The target is the Staphylococcus UPF0435 protein C273_08521.

Target sequence: MAKNIEDMIIDIRERLNLVNQGVLDPESFSEEDKSEIEEIHSFVSSKDNFTPSEMSAITEALGQLRK

Starting nanobody, numbered sequentially along the chain: QVQLQESGGGLVQPGGSLRLSCAASGFSKRIVNFSWVRQAPGEGREWVSDISGIDGRPFYADSVKGRFTIARDNVKNTLYLLMDSLKSDDTAVYYCARTLRLSDDPSDILVLHWGQGTQVTVSS

Predicted structure:
């Protein structure tokens, strides 16, 4: 159950199979962005497969929320 | 709570004009990309337009280029679509959508969140 930002980021990385990228550090996000992270997490949780373009776009969107 | 709220739709004669608005709330202020997407009755969804938040560069589908103008007010976090020279083929529900671009082709988008839609009807 991903209730906090760190858990949501970890879950997103796992669902996108991003283990090898190492770019989305769970500690790099702020509570003020929690609602946007929840929206992205909800979207990622609703879908089983992602193309490389989709993975890259989602990763970039999250990267723009980093401190 | 994330919300997208469209307004400005209606019934208009061919050749007429409408201005659509999309108010966005509950999103992060940092970087949020929004697009206009429309769906005619019984058809798939068609990307219409978006505007770069970085340099203000607009992009349009070929079917609306020269007739539609997109604008974004970053202070109000509101997206606008001015539609001129409307045709019957423009009849559709117009959605504001939070989107991500998948490639250099601006029509290649991933929709994260849809608005409720506003009906535009062009009929004589």
């Amino acid at each position: 159950m991903a209730k906090n930002i760190e858990d949501m980021i970890i879950d997103i990385r796992e669902r996108l199979n991003l283990v090898n990228q190492g770019v989305l550090d769970p500690e790099s996000f702020s509570e003020e962005d929690k609602s946007e992270i929840e929206e992205i997490h909800s979207f990622v949780s609703s879908k089983d497969n992602f193309t490389p373009s989709e993975m890259s776009a989602i990763t970039e969107a999250l990267g723009q929320l980093r401190k | 709570q994330v919300q997208l709220q469209e307004s400005g739709g209606g019934l208009v004669q061919p050749g007429g004009s409408l201005r659509l608005s999309c108010a966005a709330s509950g999103f992060s202020k940092r970087i949020v990309n929004f697009s206009w997407v429309r769906q005619a009755p019984g058809e798939g969804r068609e990307w219409v337009s978006d505007i770069s938040g970085i340099d203000g560069r607009p992009f349009y589908a070929d079917s609306v280029k020269g007739r539609f103008t997109i604008a974004r007010d970053n202070v109000k976090n509101t997206l606008y679509l001015l539609m001129d020279s409307l045709k019957s083929d423009d009849t559709a529900v117009y959605y504001c959508a939070r989107t991500l671009r998948l490639s250099d082709d601006p029509s290649d988008i991933l929709v994260l969140h849809w608005g409720q839609g506003t009906q535009v009807t062009v009929s004589s």

All structures and binding outcomes here come from computed models of the complex, not from measurements.

## Trial 1

With the starting nanobody as the template, what does Arg30→His in CDR1 do?

Result: Predicted binding is essentially unchanged. Arg30 forms a salt bridge with target Asp33 and a hydrogen bond to the backbone of target Leu65, whereas histidine has no steady partner. The pose shifts, and new contacts, such as binder Val32 against target Gln64, may offset the losses.

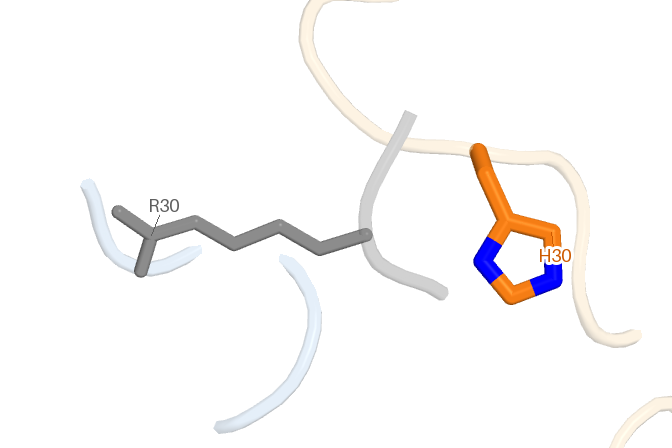
Arg30→His, with the old side chain gray and the new one orange; target residues, blue in the close-ups, are too distant to appear here. Here and below, any dashes link polar atoms that lie close in one sampled model; a bond that most other predictions lack is treated as absent in the text.

## Trial 2

How does Ile31→Ser + Leu102→Tyr, spanning CDR1 and CDR3, fare?

Result: Predicted binding is reduced. In the template, Ile31 has no steady contact, while Leu102 rests against target Ser53 and Glu54. Tyrosine may fit poorly there, but the variant cannot be placed reliably, and neither change is tested alone.

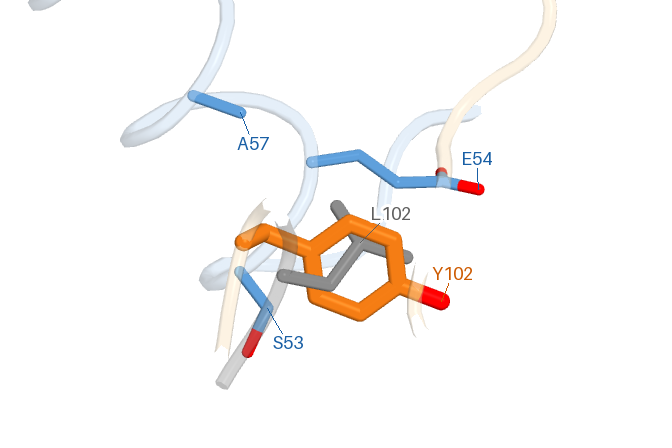
Leu102→Tyr beside target Ser53, Glu54 and Ala57.

## Trial 3

What follows when Arg30→Gly + Arg98→Glu replaces two arginines?

Result: The pair reduces predicted binding. The template's Arg30 forms a salt bridge with target Asp33, and its Arg98, in CDR3, forms one with target Glu36. No dependable pose emerges, plausibly because two positive charges vanish and a negative one now faces an acidic surface.

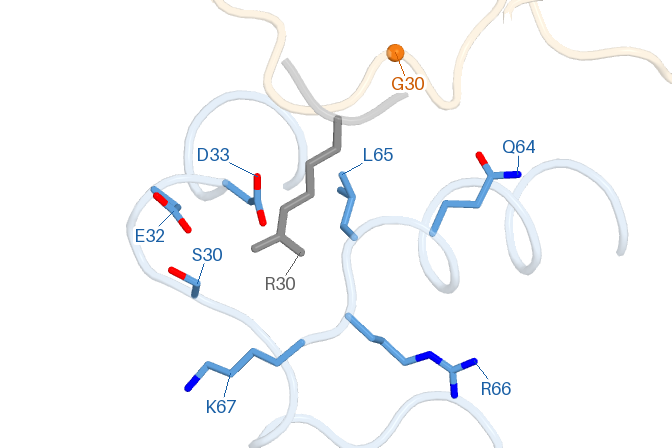
Arg30→Gly overlaid on the template's pose, near target Glu32, Asp33, Gln64 and Leu65.

## Trial 4

What is the effect of the neighboring changes Arg30→His + Ile31→Leu?

Result: Predicted binding stays about the same. His30 again gives up the contacts with target Asp33 and Leu65, and binder Ser28 loses its hydrogen bond to that aspartate. Leu31 newly reaches target Gln64, which may partly compensate.

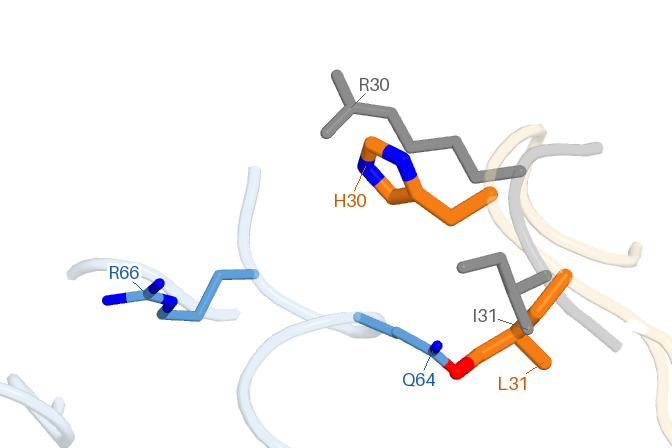
Arg30→His + Ile31→Leu with target Gln64 and Arg66.

## Trial 5

How does the design respond to Ser28→Asn in CDR1 + Leu110→Phe in CDR3?

Result: Predicted binding is reduced. The template's Ser28 hydrogen-bonds to target Asp33, and its Leu110 sits among target Phe43, Glu54 and Ile58. An aromatic ring could crowd this largely hydrophobic patch, though the variant's pose is uncertain and either change could be responsible.

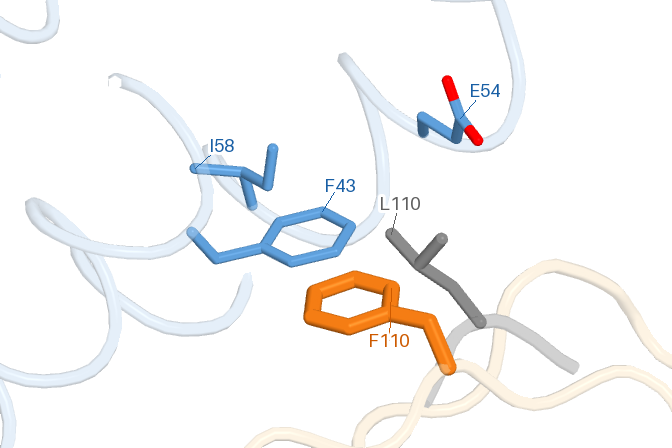
Leu110→Phe among target Phe43, Glu54 and Ile58.

## Trial 6

What happens with Arg30→Val, which puts a short, branched side chain in CDR1?

Result: Predicted binding is improved, and this variant becomes the template. Arginine's contacts give way to a backbone hydrogen bond from Val30 to target Glu36. Binder Lys29 takes over the salt bridge with target Asp33, and binder Ser28 moves its hydrogen bond to the backbone of target Glu32. The benefit seems to come from the loop settling differently.

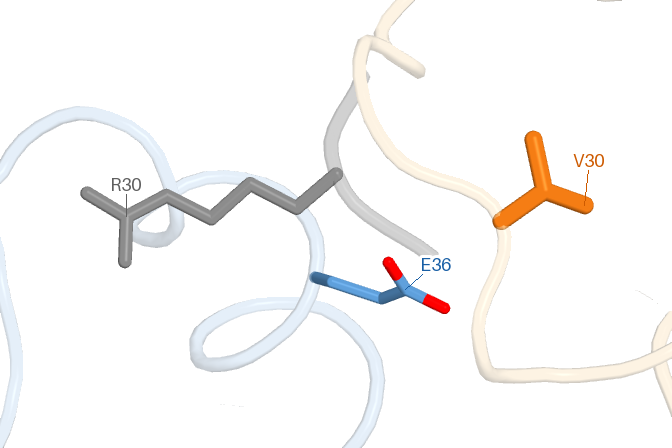
Arg30→Val next to target Glu36.

## Trial 7

Does Phe27→Thr in CDR1 + Arg98→Phe in CDR3 alter predicted binding?

Result: Predicted binding is reduced. Phe27 only grazes target Glu39, but this template's Arg98 forms salt bridges with both target Glu36 and Glu39. Phe98 still lies against the latter yet cannot pair with either charge, probably the larger loss. CDR1 also sheds contacts, including the backbone hydrogen bond from Val32 to target Glu36.

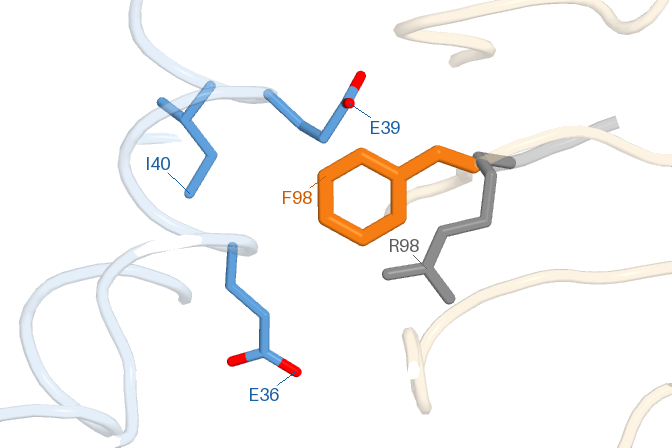
Arg98→Phe facing target Glu36, Glu39 and Ile40.

## Trial 8

What does Leu100→Asn in CDR3 do?

Result: Predicted binding is greatly reduced. Leu100 lies on a nonpolar helical surface formed by target Ala57, Ile58 and Ala61, and the variant has no reliable pose. Asparagine is similar in size, but its amide would probably be buried without good hydrogen-bond partners.

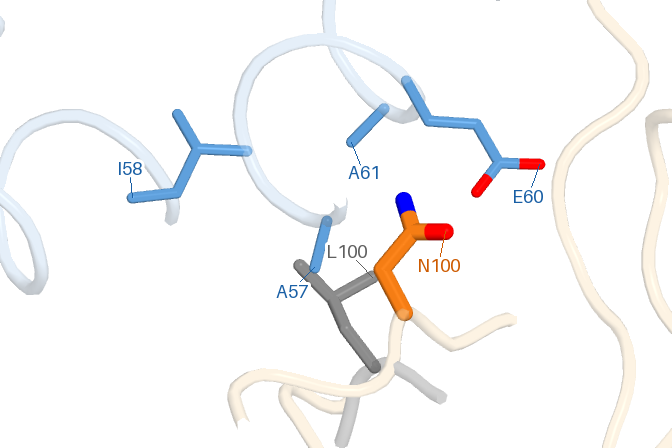
Leu100→Asn with target Ala57, Ile58, Glu60 and Ala61.

## Trial 9

How does Ser28→His + Ile54→His, in CDR1 and CDR2, compare with the template?

Result: There is little change in predicted binding. His28 leans on target Glu32 instead of hydrogen-bonding to its backbone, and binder residue 54 only brushes target Gln64 in either form. Both positions appear peripheral enough to accept histidine.

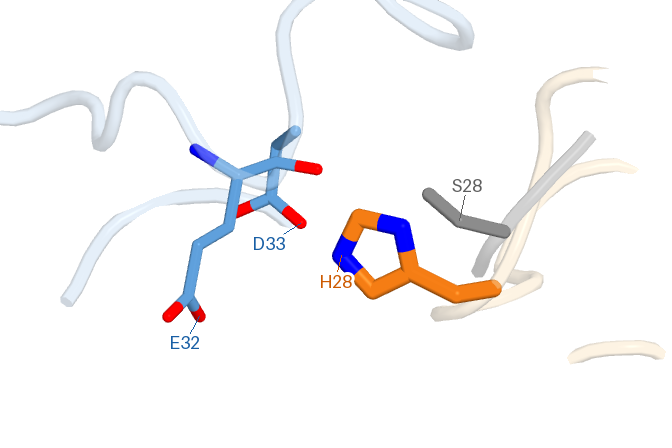
Ser28→His near target Glu32 and Asp33.

## Trial 10

What comes of enlarging a CDR3 side chain with Leu112→Phe?

Result: The change reduces predicted binding. Leu112 contacts target Phe43, while phenylalanine also reaches target Glu39 and Ile40, and binder His113 gains a contact with that glutamate. These contacts do not explain the decline, so touching more of the target is no guarantee of a better design.

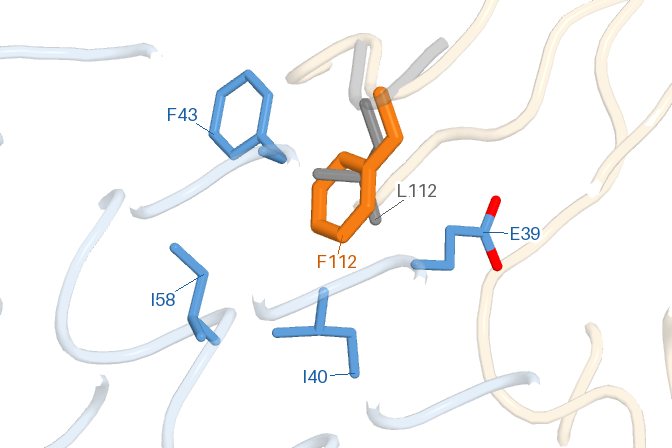
Leu112→Phe alongside target Glu39, Ile40, Phe43 and Ile58.

## Trial 11

Does exchanging isomers with Leu110→Ile matter?

Result: Predicted binding is reduced. Ile110 keeps target Phe43 and Glu54 but misses target Ile58, and binder Ile31 and Val32 lose some packing too. Isoleucine branches closer to the backbone, a shape that may suit this patch less well.

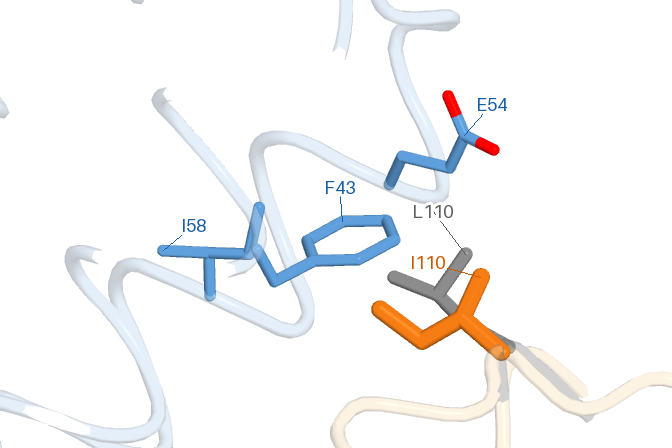
Leu110→Ile with target Phe43, Glu54 and Ile58.

## Trial 12

What is the effect of Phe27→Tyr + Ser28→Phe in CDR1?

Result: Predicted binding is about the same. Phe28 lacks serine's hydrogen bond to target Glu32, but the backbone of binder Lys29 gains one to target Glu36. The backbone bond to target Ser35 passes from binder Gly26 to Tyr27, so gains and losses appear to balance.

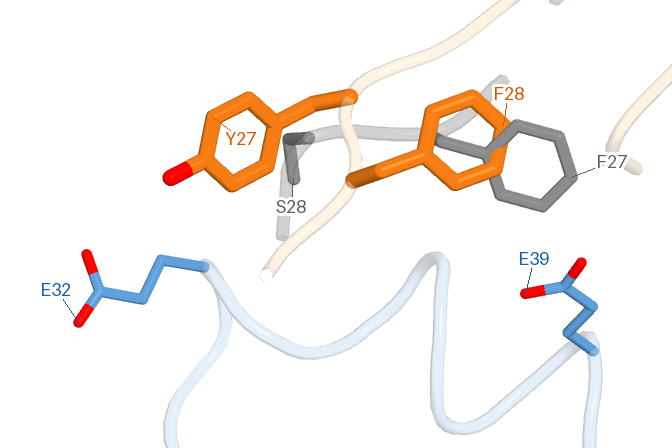
Phe27→Tyr + Ser28→Phe near target Glu32 and Glu39.

## Trial 13

How does Leu100→Ile + Leu110→Ile in CDR3 fare?

Result: Together they reduce predicted binding. Ile100 retains target Ala57 but loses target Ile58 and Ala61, while Ile110 keeps leucine's partners this time. Binder Ile31 and Val32 also lose their backbone hydrogen bonds to target Glu36, suggesting that CDR3 packing affects how CDR1 sits.

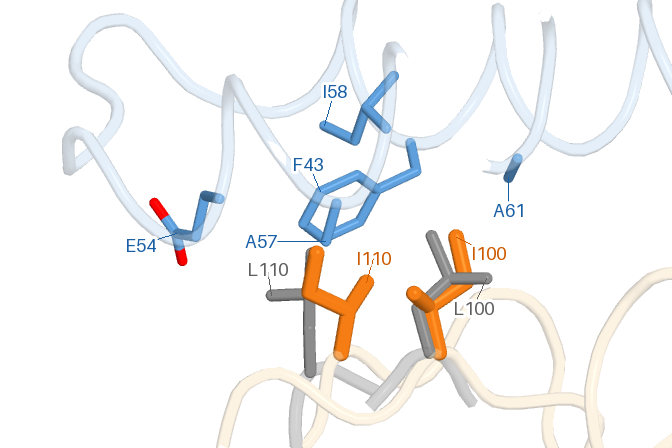
Leu100→Ile + Leu110→Ile with target Phe43, Glu54, Ala57, Ile58 and Ala61.

## Trial 14

What follows from Lys29→Tyr + Ile31→Val in CDR1?

Result: Predicted binding is improved, and both changes enter the template. Tyr29 gives up lysine's salt bridges with target Glu32 and Asp33 and only skims target Glu36. Val31 preserves the backbone hydrogen bond to that glutamate and the packing against target Ala61, Gln64 and Leu65. The contacts offer no clear reason for the gain, and neither change can be credited alone.

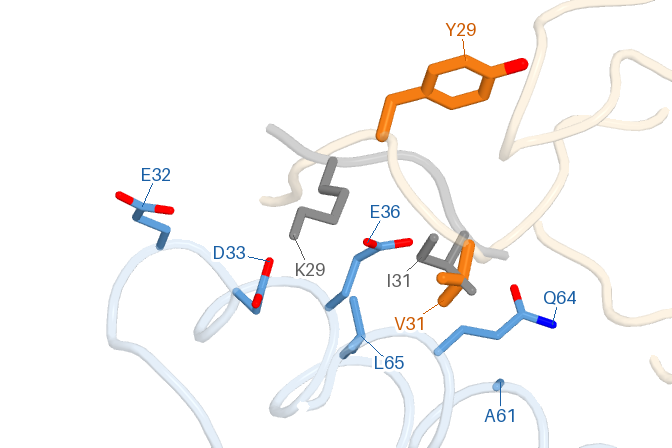
Lys29→Tyr + Ile31→Val with target Glu32, Asp33, Glu36, Ala61, Gln64 and Leu65.

## Trial 15

What happens with Val32→Leu in CDR1 + Leu110→Ile in CDR3?

Result: Predicted binding is reduced. Leu32 keeps the backbone hydrogen bond to target Glu36, but its packing moves from the target's nonpolar Ile40 to its charged Glu36 and Glu39. Ile110 loses target Ile58. Either loss of hydrophobic contact could contribute.

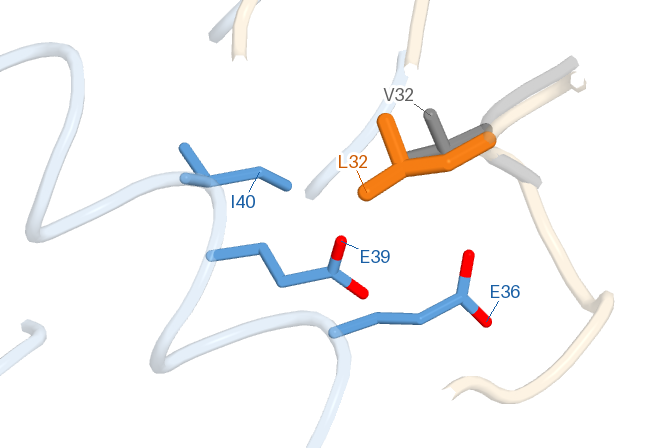
Val32→Leu beside target Glu36, Glu39 and Ile40.

## Trial 16

What does Leu110→Ile do alone, now that the template carries Tyr29 and Val31?

Result: It sharply reduces predicted binding. Ile110 again misses target Ile58, and binder Leu100 loses target Ala57 and Ile58, although CDR1 picks up some packing. The disturbance spreading to Leu100 may explain why the cost exceeds that in trial 11.

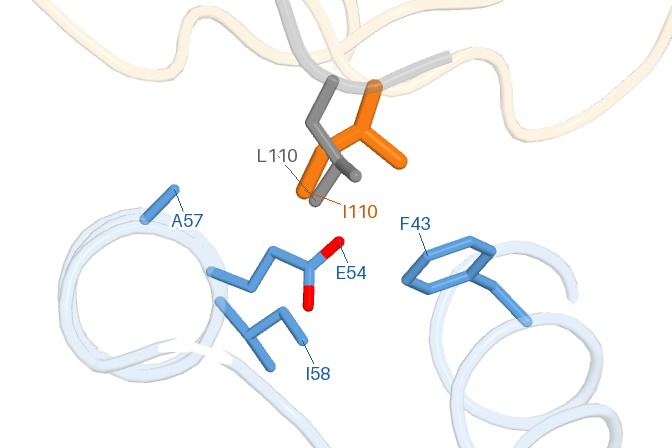
Leu110→Ile among target Phe43, Glu54, Ala57 and Ile58.

## Trial 17

How does the design respond to Arg98→Ile in CDR3?

Result: Predicted binding is greatly reduced. Isoleucine cannot reproduce arginine's salt bridges with target Glu36 and Glu39, and the complex is no longer modelled with confidence. This single change supports the inference that the acidic pair favors a long, positively charged partner.

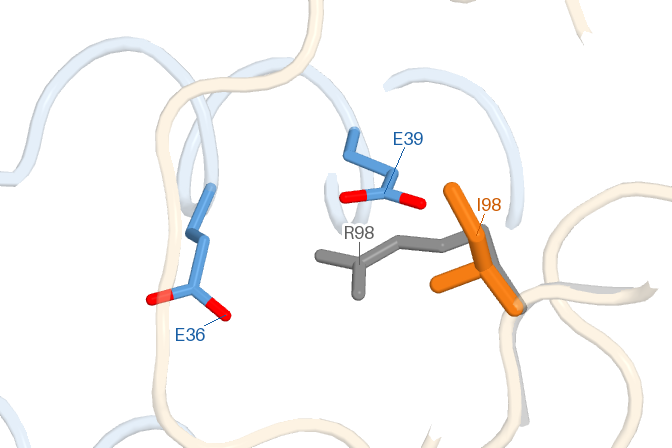
Arg98→Ile overlaid on the template's pose, facing target Glu36 and Glu39.

## Trial 18

What is the effect of Leu102→Glu + Val111→Leu in CDR3?

Result: The reduction in predicted binding is large. In the template, Leu102 rests on target Ser53 and Glu54, while Val111 hardly meets target Phe43. Repulsion between the new glutamate and target Glu54 is a plausible cause, but there is no trustworthy pose and the two changes are not separated.

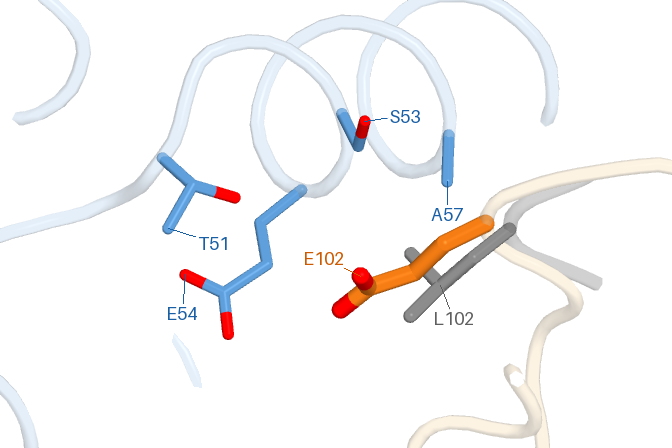
Leu102→Glu overlaid on the template's pose, near target Thr51, Ser53, Glu54 and Ala57.

## Trial 19

How does Val30→Arg in CDR1 + Arg101→Lys in CDR3 compare with the template?

Result: Predicted binding is improved, and both changes are kept. Arg30 retains valine's backbone hydrogen bond to target Glu36, adding a salt bridge with target Asp33 and hydrogen bonds to the backbones of target Gln64 and Leu65. Binder residue 101 only grazes target Ala57 either way, so the contacts point to Arg30, though it is not tested alone here. The starting design's Arg30 lacks that bond to target Glu36, so a differently seated loop may reconcile this result with trial 6.

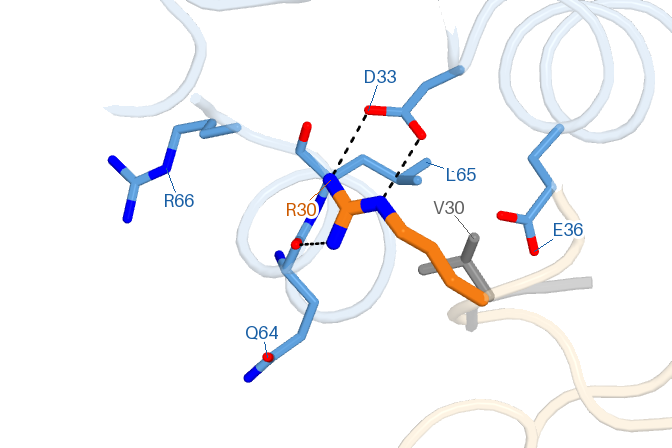
Val30→Arg with target Asp33, Glu36, Gln64, Leu65 and Arg66.

## What the predictions favor

The best design is the variant from trial 19, which differs from the start by Lys29→Tyr + Ile31→Val + Arg101→Lys. Its predicted binding is greatly improved over the start, and its interface is modelled with moderate confidence.

Final sequence: QVQLQESGGGLVQPGGSLRLSCAASGFSYRVVNFSWVRQAPGEGREWVSDISGIDGRPFYADSVKGRFTIARDNVKNTLYLLMDSLKSDDTAVYYCARTLKLSDDPSDILVLHWGQGTQVTVSS

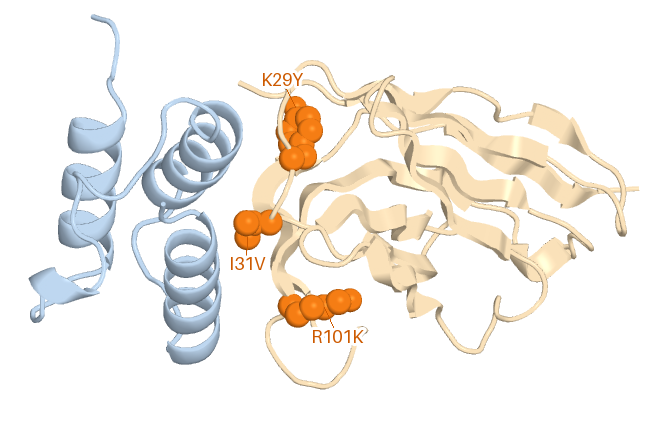
The whole final complex, with the target pale blue, the binder pale orange and side chains that differ from the start as orange spheres.

Along the target's acidic stretch, the predictions favor well-placed positive charge and backbone hydrogen bonds. Binder Arg98 pairs with target Glu36 and Glu39, while the backbone of binder residues 30 to 32 bonds to target Glu36. Arginine at binder position 30 reaches target Asp33, though its advantage seems to depend on the surrounding loop, where the best design has valines at 31 and 32.

On the target's nonpolar helical surface, they favor leucines in CDR3: Leu100 on target Ala57, Ile58 and Ala61, Leu110 on target Phe43 and Ile58, and Leu112 on target Phe43. Nearby, binder Leu102 covers target Ser53 and Glu54.

Binder positions 27, 28 and 54 tolerate some variation. The models disfavor removing the positive charge at 98, placing polar asparagine at 100, isoleucine at 110 or phenylalanine at 112, and, on the weaker evidence of paired changes, tyrosine or glutamate at 102.